# Minibinder mutants against the phosphatase YqaB

The target was fructose-1-phosphate phosphatase YqaB.

Target sequence: MTTSLPFDAVIFDLDGTLIDTELLCNETGVAACANLGHPVSMAFFEGLAGIDDTTRMQMIGTETGQPIDHGAFLAEWDRLCTLRFAEGVPLKAGALDLLGRIEGLGLPMAICTSSRRGPASEKVAAAGFGRFFRHVITFDDVKQPKPAPDPYLLAAEKLGIGPDRCLAFEDSDTGARSARAAGLHVVQIPDLHPPKQAHAHIVSATLLDGARQAGLLRD

Starting binder sequence: GALTPAEKRVTFFVAMMMFSFIRGGDRDNDADMRELYALNELLERDEITADEFHARAYAVLAR

Predicted complex (target, then binder):
Amino acid sequence: MTTSLPFDAVIFDLDGTLIDTELLCNETGVAACANLGHPVSMAFFEGLAGIDDTTRMQMIGTETGQPIDHGAFLAEWDRLCTLRFAEGVPLKAGALDLLGRIEGLGLPMAICTSSRRGPASEKVAAAGFGRFFRHVITFDDVKQPKPAPDPYLLAAEKLGIGPDRCLAFEDSDTGARSARAAGLHVVQIPDLHPPKQAHAHIVSATLLDGARQAGLLRD
Amino acid sequence: GALTPAEKRVTFFVAMMMFSFIRGGDRDNDADMRELYALNELLERDEITADEFHARAYAVLAR
């Protein structure tokens, strides 16, 4: 007799959970600064996340000893992002490995994202994730978005699996709160900031370690 | 010239990533994202050029 799986389905947030938007933004932002004569470290640039754009420009200027041209920075950053994106959407570490392992377990999967349908569909296609997911639940599918439970409840419903039999992966407090309120088991993989509230059952540094702690993976 | 469908997707995705990165974590992100989505609808329908899209998106980011 084999041990039964602890979950019957897995539901993933997209941005910050499967797609490494921060890596793209940080790498290209540092390069944009350098190309304009304002070299900064990766650590310095990462510390600017969540700071308003005017203040960020002032901080870069102070760090490098001369004002940075705001318009030039945005244009160069956009140009470098576009070039980097043409190489493929950057993925969070372990994302494809985890998706492949869940597929190998025969478990259905869905995406639950705060993105609207158009952008969500494009990100999934660009990432090459389409074959893994039966459903993509978007902002447009619900009347009450995250942190309300509605998006995760709909995802579980579409999969035909009770919420208490679903495992969720999230990066943010807002997303973790949504999944927890829906009754899913929640693994949170924080992005830039540690969790400010204890909504998730498990907080882990990586997708694979989180899956192991949840009992989804046995290695 | 006119953007291909693939070029429109990359243009929008890059702008969306920049908005999310700059505006992280509060209610103002939703308003800015709504403006970005509205600009993308115009771009998708070829009602604005790529240059117009970038100029207007950058103006939103700069405020």
């Amino acid at each position: 007799m084999t041990t039964s799986l602890p979950f019957d389905a897995v539901i993933f947030d997209l941005d910050g959970t499967l797609i490494d938007t921060e890596l793209l933004c940080n790498e290209t932002g540092v390069a944009a600064c350098a190309n304009l004569g304002h070299p900064v470290s990766m650590a310095f640039f990462e510390g600017l996340a969540g700071i308003d754009d005017t203040t960020r420009m002032q901080m870069i200027g102070t760090e490098t000893g001369q004002p940075i041209d705001h318009g030039a920075f945005l244009a160069e950053w956009d140009r470098l992002c576009t070039l980097r994106f043409a190489e493929g959407v950057p993925l969070k570490a372990g994302a494809l490995d985890l998706l492949g392992r869940i597929e190998g377990l025969g478990l259905p999967m869905a995406i639950c994202t705060s993105s609207r349908r158009g952008p969500a569909s494009e990100k999934v296609a660009a990432a090459g994730f389409g074959r893994f997911f039966r459903h993509v639940i978007t902002f447009d599918d619900v009347k009450q978005p995250k942190p309300a439970p509605d998006p995760y409840l709909l995802a579980a419903e579409k999969l035909g699996i009770g919420p208490d039999r679903c495992l969720a992966f999230e990066d943010s407090d807002t997303g973790a709160r949504s999944a927890r309120a829906a009754g899913l088991h929640v693994v949170q993989i924080p992005d830039l900031h540690p969790p400010k509230q204890a909504h998730a059952h498990i907080v882990s540094a990586t997708l694979l370690d989180g899956a192991r702690q949840a009992g989804l993976l046995r290695d | 010239g006119a953007l291909t469908p693939a070029e429109k997707r990359v243009t929008f995705f890059v702008a969306m990533m920049m908005f999310s990165f700059i505006r992280g974590g509060d209610r103002d992100n939703d308003a800015d994202m709504r403006e970005l989505y509205a600009l993308n609808e115009l771009l998708e329908r070829d009602e604005i050029t790529a240059d117009e899209f970038h100029a207007r998106a950058y103006a939103v980011l700069a405020r």

All structures and binding outcomes here were predicted by computation, and none was measured in an assay.

## 1. I22Q and L61V

Binder I22, on helix 1, rested against target D53, R56 and W77, while L61, on helix 3, grazed target D53 and L74. The model estimated that I22Q with L61V diminished binding, so the starting design was retained.

The mutant could not be placed reliably on the target, leaving its contacts unknown. A polar glutamine beside W77 or a shorter side chain near L74 may each have cost nonpolar contact.

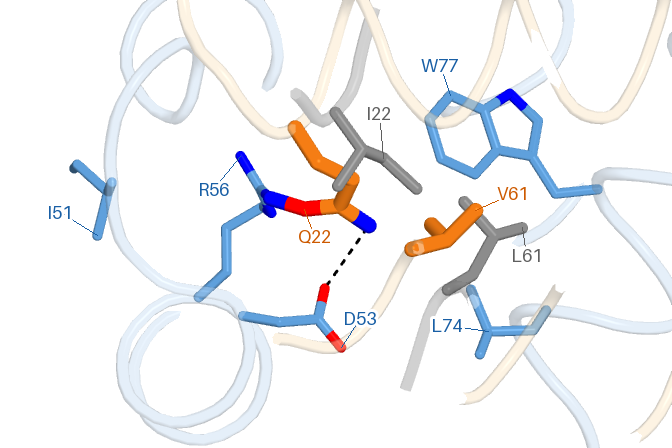
I22Q and L61V, with old side chains in gray, new ones in orange, and target I51, D53, R56, L74 and W77 in blue. These views use one predicted model apiece and draw its polar contacts as dashes; the description keeps to bonds found in a majority of the models.

## 2. F13Y and F21L

On binder helix 1, F13 touched target F85, V89 and K123, and F21 lay among target C25, N26, F45, A49 and W77. Predicted binding under F13Y and F21L was impaired, and neither was kept.

Again no dependable bound structure emerged. Leucine may have filled the space around position 21 less well than a ring, but its effect could not be separated from that of the new hydroxyl at 13.

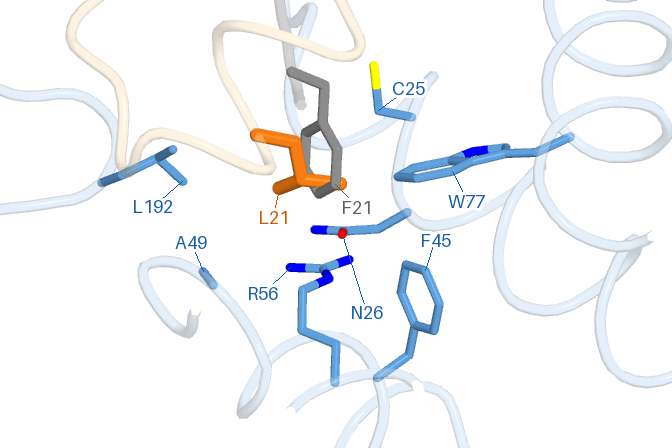
F21L, shown with target residues including C25, N26, F45, A49 and W77.

## 3. F13L and I22R

This mutant altered binder F13, next to target F85, V89 and K123, and binder I22, next to target D53, R56 and W77. When introduced together, F13L and I22R had little effect on predicted binding, and the starting design remained the best so far.

The binder shifted, with L13 meeting target F85, P119 and E122, and R22 touching only D53, without a salt bridge. An aromatic ring at 13 appeared dispensable, although the mutations could have offset each other.

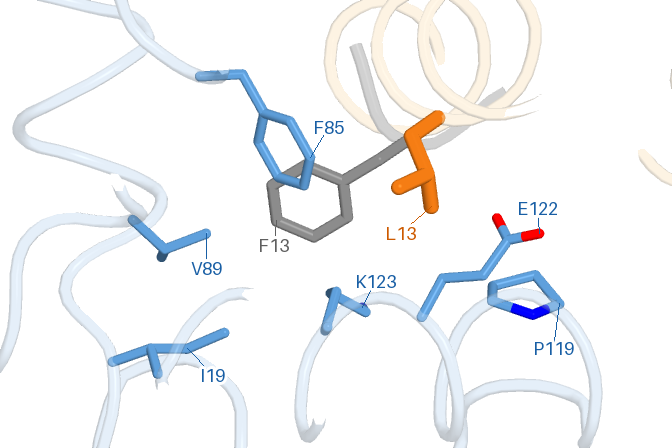
F13L, shown with target I19, F85, V89, P119, E122 and K123.

## 4. M17V

Binder M17 reached from helix 1 to target T21 and L24. I judged M17V neutral for predicted binding, and it was not carried forward.

The shorter, branched valine touched target C25 and F85 instead. Binder V14 gained contact with target T82, while binder H54 lost its hydrogen bond to target D78. These gains and losses may have roughly cancelled.

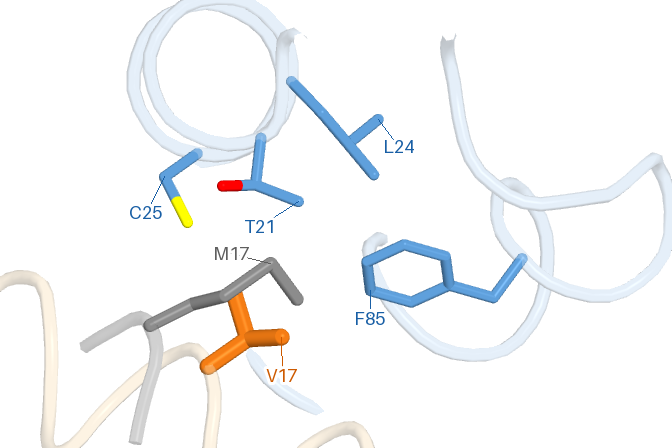
M17V, shown with target T21, L24, C25 and F85.

## 5. L61M

Binder L61, on helix 3, made only glancing contact with target D53 and L74. The model estimated that L61M boosted binding greatly, making this the best design so far.

Methionine settled against target L74, probably because its longer, flexible chain could reach a nonpolar surface that leucine only skimmed. The hydrogen bond from binder H54 to target D78 was lost, however, and the contacts did not fully explain so large a gain.

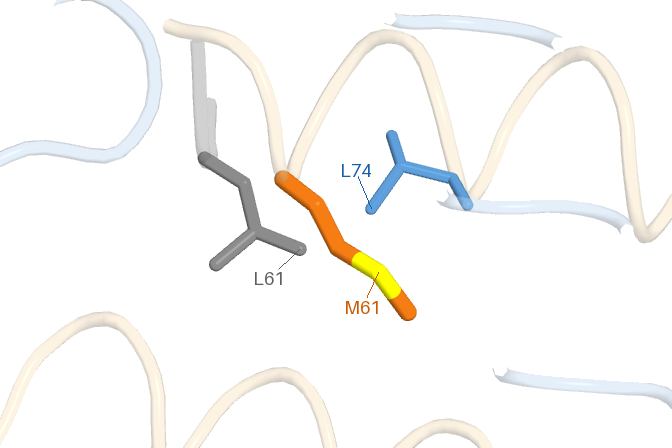
L61M, shown with target L74.

## 6. D28Y and Y37L

In the L61M design, binder loop residue D28 made a backbone hydrogen bond to target R116. Binder Y37, on helix 2, lay against target G118 and P119 and hydrogen-bonded to the G118 backbone. Modelled binding under D28Y and Y37L was impaired, and both were dropped.

Y28 found no lasting contact, and L37 moved against target R116. Binder R27 gained contact with target D52, but M61 left target L74. Losing the hydrogen bonds and the methionine contact may have outweighed the new packing.

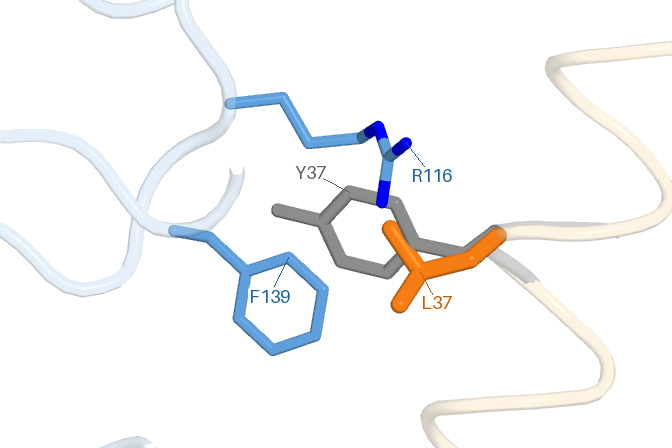
Y37L, with the old binder overlaid on the new pose, shown with target R116 and F139.

## 7. Y37D

Binder Y37, which touched target G118 and P119, was next changed alone. When introduced into the L61M design, Y37D improved predicted binding and joined the best design so far.

Aspartate gave up the tyrosine's contacts and formed a salt bridge with target R116. Binder F12 also gained contact with target P119, and F21 with target E22. Pairing a negative side chain with this positive loop residue was the likeliest source of the gain.

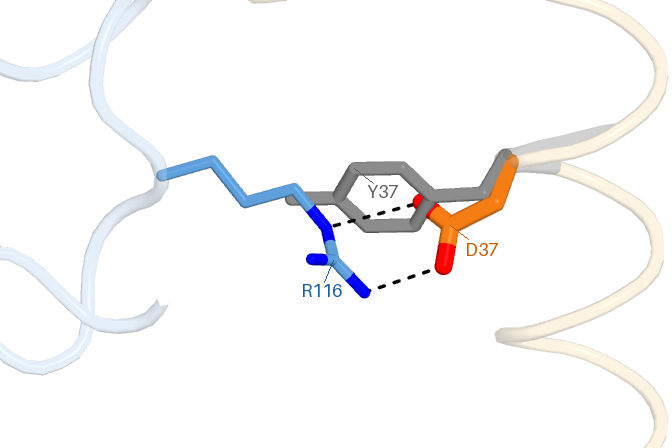
Y37D, with the old binder overlaid on the new pose, shown with target R116.

## 8. F21I and D37A

Binder F21 now sat among target E22, C25, N26, F45 and W77, and binder D37 paired with target R116. I called F21I with D37A a heavy loser for predicted binding, and neither was retained.

I21 no longer reached target F45, and A37 had no stable partner. The binder shifted: its F12 left target P119, its V10 met T82, and its I22 traded D53 for R56 and a backbone hydrogen bond with G50. Removing the ring and removing the salt bridge could both have contributed.

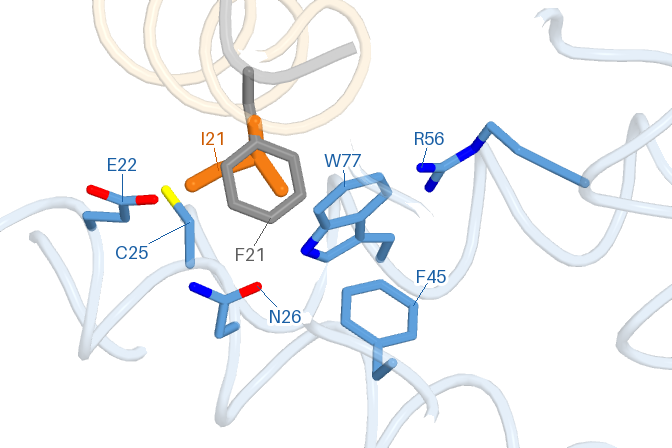
F21I, shown with target E22, C25, N26, F45, R56 and W77.

## 9. M17I and F21Y

Binder M17 contacted target T21, L24, C25 and C81, one helical turn from F21 and its site around target N26, F45 and W77. The model estimated that M17I with F21Y left binding about unchanged, so neither was adopted.

Y21 kept the phenylalanine's contacts and added a hydrogen bond to target N26, while I17 held only T21 and C25. The site seemed to accept either aromatic ring, and reduced packing at 17 may have masked any benefit from the hydroxyl.

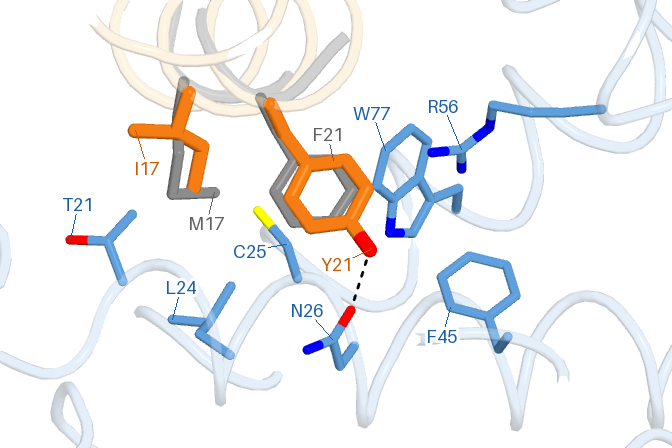
F21Y and M17I, shown with target residues including T21, L24, C25, N26, F45 and W77.

## 10. M18I

Binder M18, on helix 1, lay across target L74, W77 and D78. Computed binding under M18I was impaired, and methionine stayed.

Isoleucine kept target W77 and D78 and picked up C81, but lost L74. Both side chains are nonpolar, so the difference probably came from shape, with the unbranched methionine spanning this stretch of target helix better.

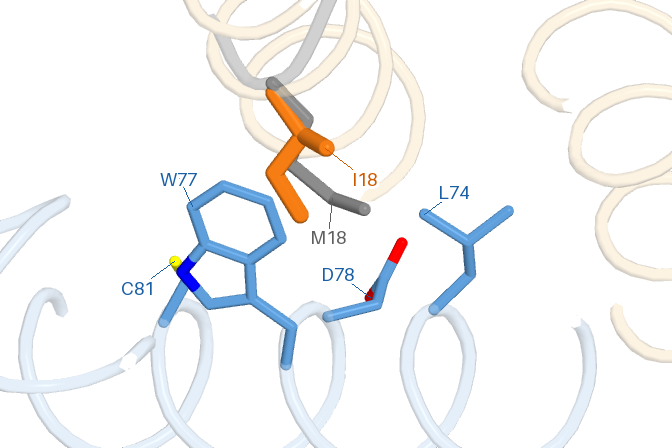
M18I, shown with target L74, W77, D78 and C81.

## 11. H54R

In the best design so far, binder H54, on helix 3, only brushed target D78. When introduced into this binder, H54R had essentially no effect on predicted binding and was not kept.

Arginine formed a salt bridge with target D78. The cost of ordering a long side chain and stripping water from the charges may have consumed what the pairing offered.

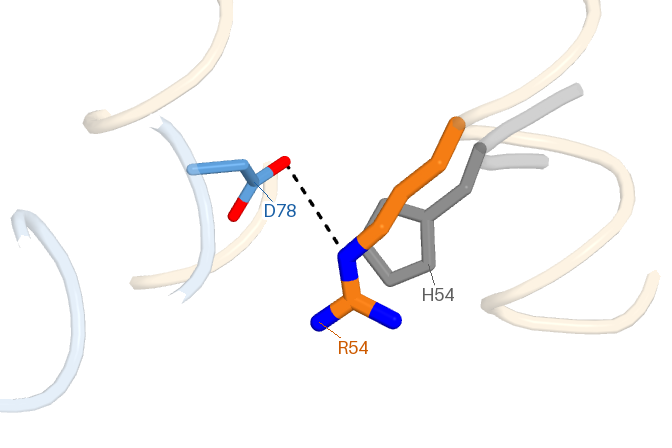
H54R, shown with target D78.

## 12. D37G and A62T

Binder D37 held the salt bridge to target R116, while A62, on helix 3, touched target H70 and made a backbone hydrogen bond to target T54. I rated D37G with A62T a loser for predicted binding, and both were discarded.

G37 made no persistent contact, T62 kept H70 without the hydrogen bond, and binder F21 lost target E22. As with D37A, the missing salt bridge was a plausible cause, though neither mutant tested its removal alone.

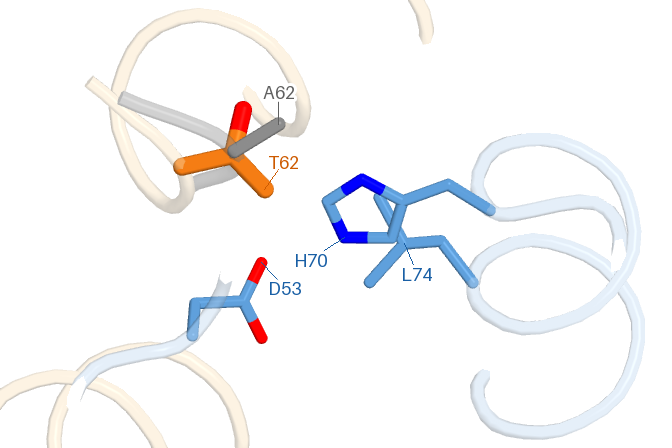
A62T, shown with target D53, H70 and L74.

## 13. M18K and H54R

Binder M18 spanned target L74, W77 and D78, and binder H54 lightly touched the same aspartate. The model estimated that M18K with H54R diminished binding, so the best design so far stood.

K18 formed a salt bridge with target D78 but lost L74, and R54 merely rested against D78. Binder R9, V10 and F13 gained contacts, while V14 and F21 lost some. Because H54R alone had been neutral, lysine was the likelier cause, and like isoleucine it had given up L74.

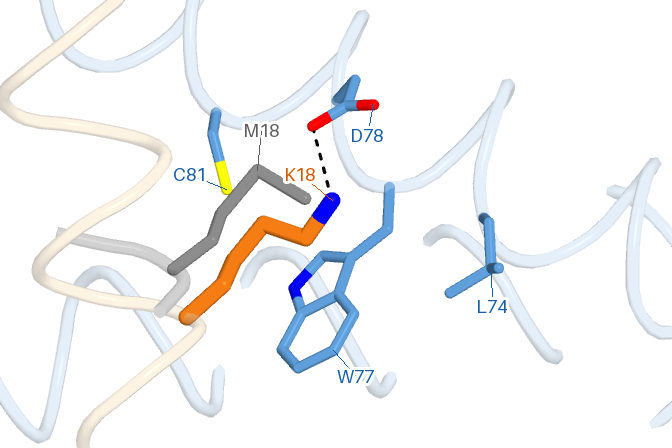
M18K, shown with target L74, W77, D78 and C81.

## 14. F13T and M33E

Binder F13 contacted target F85, P119 and K123, and M33, on helix 2, was in marginal contact with target R116. Predicted binding under F13T and M33E was greatly improved, and both entered the best design so far.

E33 formed a salt bridge with target R116, alongside binder D37. The smaller T13 kept the ring's partners and added target E122. Binder M16 met R116, and M17 exchanged target C25 and C81 for F85 and K123. Extra charge pairing and repacking around a smaller residue were both plausible reasons, and neither was isolated.

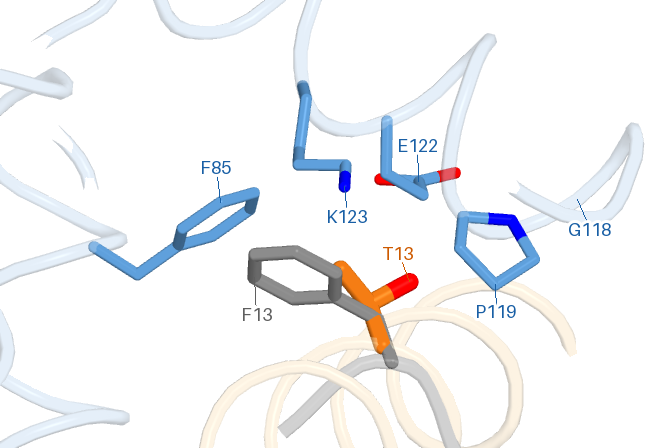
F13T, shown with target F85, G118, P119, E122 and K123.

## 15. I22F and D26V

Binder I22 lay against target D53 and W77, and binder loop residue D26 skimmed target T174. I counted I22F with D26V a loser for predicted binding, and neither was carried forward.

F22 touched target R56, L74 and W77, while V26 had no consistent contact. Binder M18 lost target L74, and F21 traded target E22 for A49. The bulky ring may have displaced M18 from L74, although the loop mutation could also have mattered.

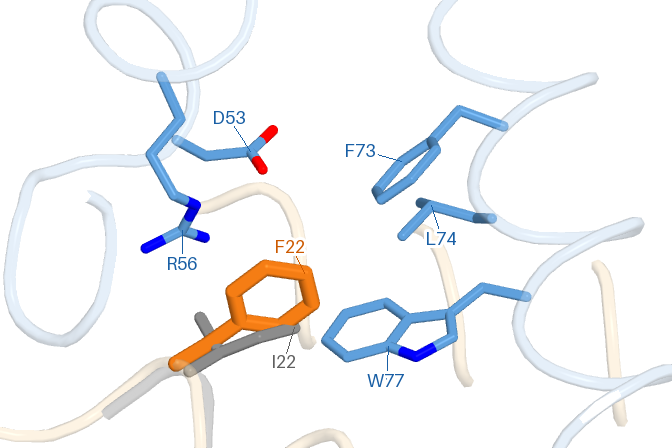
I22F, shown with target D53, R56, F73, L74 and W77.

## The best design and what the predictions favored

The best design overall was mutant 14, carrying F13T, M33E, Y37D and L61M. It was predicted to bind far better than the starting design, with a confidently modelled interface.

Final binder sequence: GALTPAEKRVTFTVAMMMFSFIRGGDRDNDADERELDALNELLERDEITADEFHARAYAVMAR

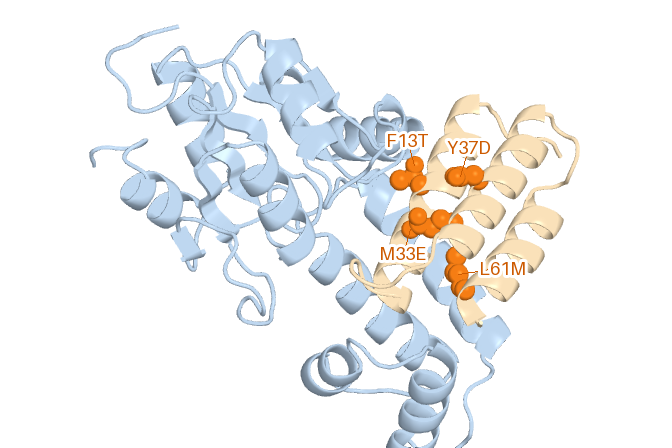
The final complex, with the target in pale blue, the binder in pale orange and the side chains that differ from the start as orange spheres.

The predictions favored a largely nonpolar face on binder helix 1, with V10, V14, M17, M18, F21 and I22 covering the target helices around L24, C25, W77 and F85. They supported an aromatic ring at binder position 21 and methionine at 18. Position 17 tolerated other nonpolar residues, and 13 accommodated smaller ones in paired mutations. On helix 2, they favored acidic side chains at 37 and probably 33, facing target R116. On helix 3, methionine was preferred to leucine at 61, although its contact with target L74 was not evident in the final model, where binder Y58 covered L74 and joined H54 in hydrogen bonding to target D78.

The predictions disfavored isoleucine or lysine at binder position 18. On the weaker evidence of paired mutations, they also argued against losing the ring at 21, removing the acid at 37, or placing glutamine or phenylalanine at 22. New salt bridges accompanied better predicted binding at target R116, but brought no such gain at target D78.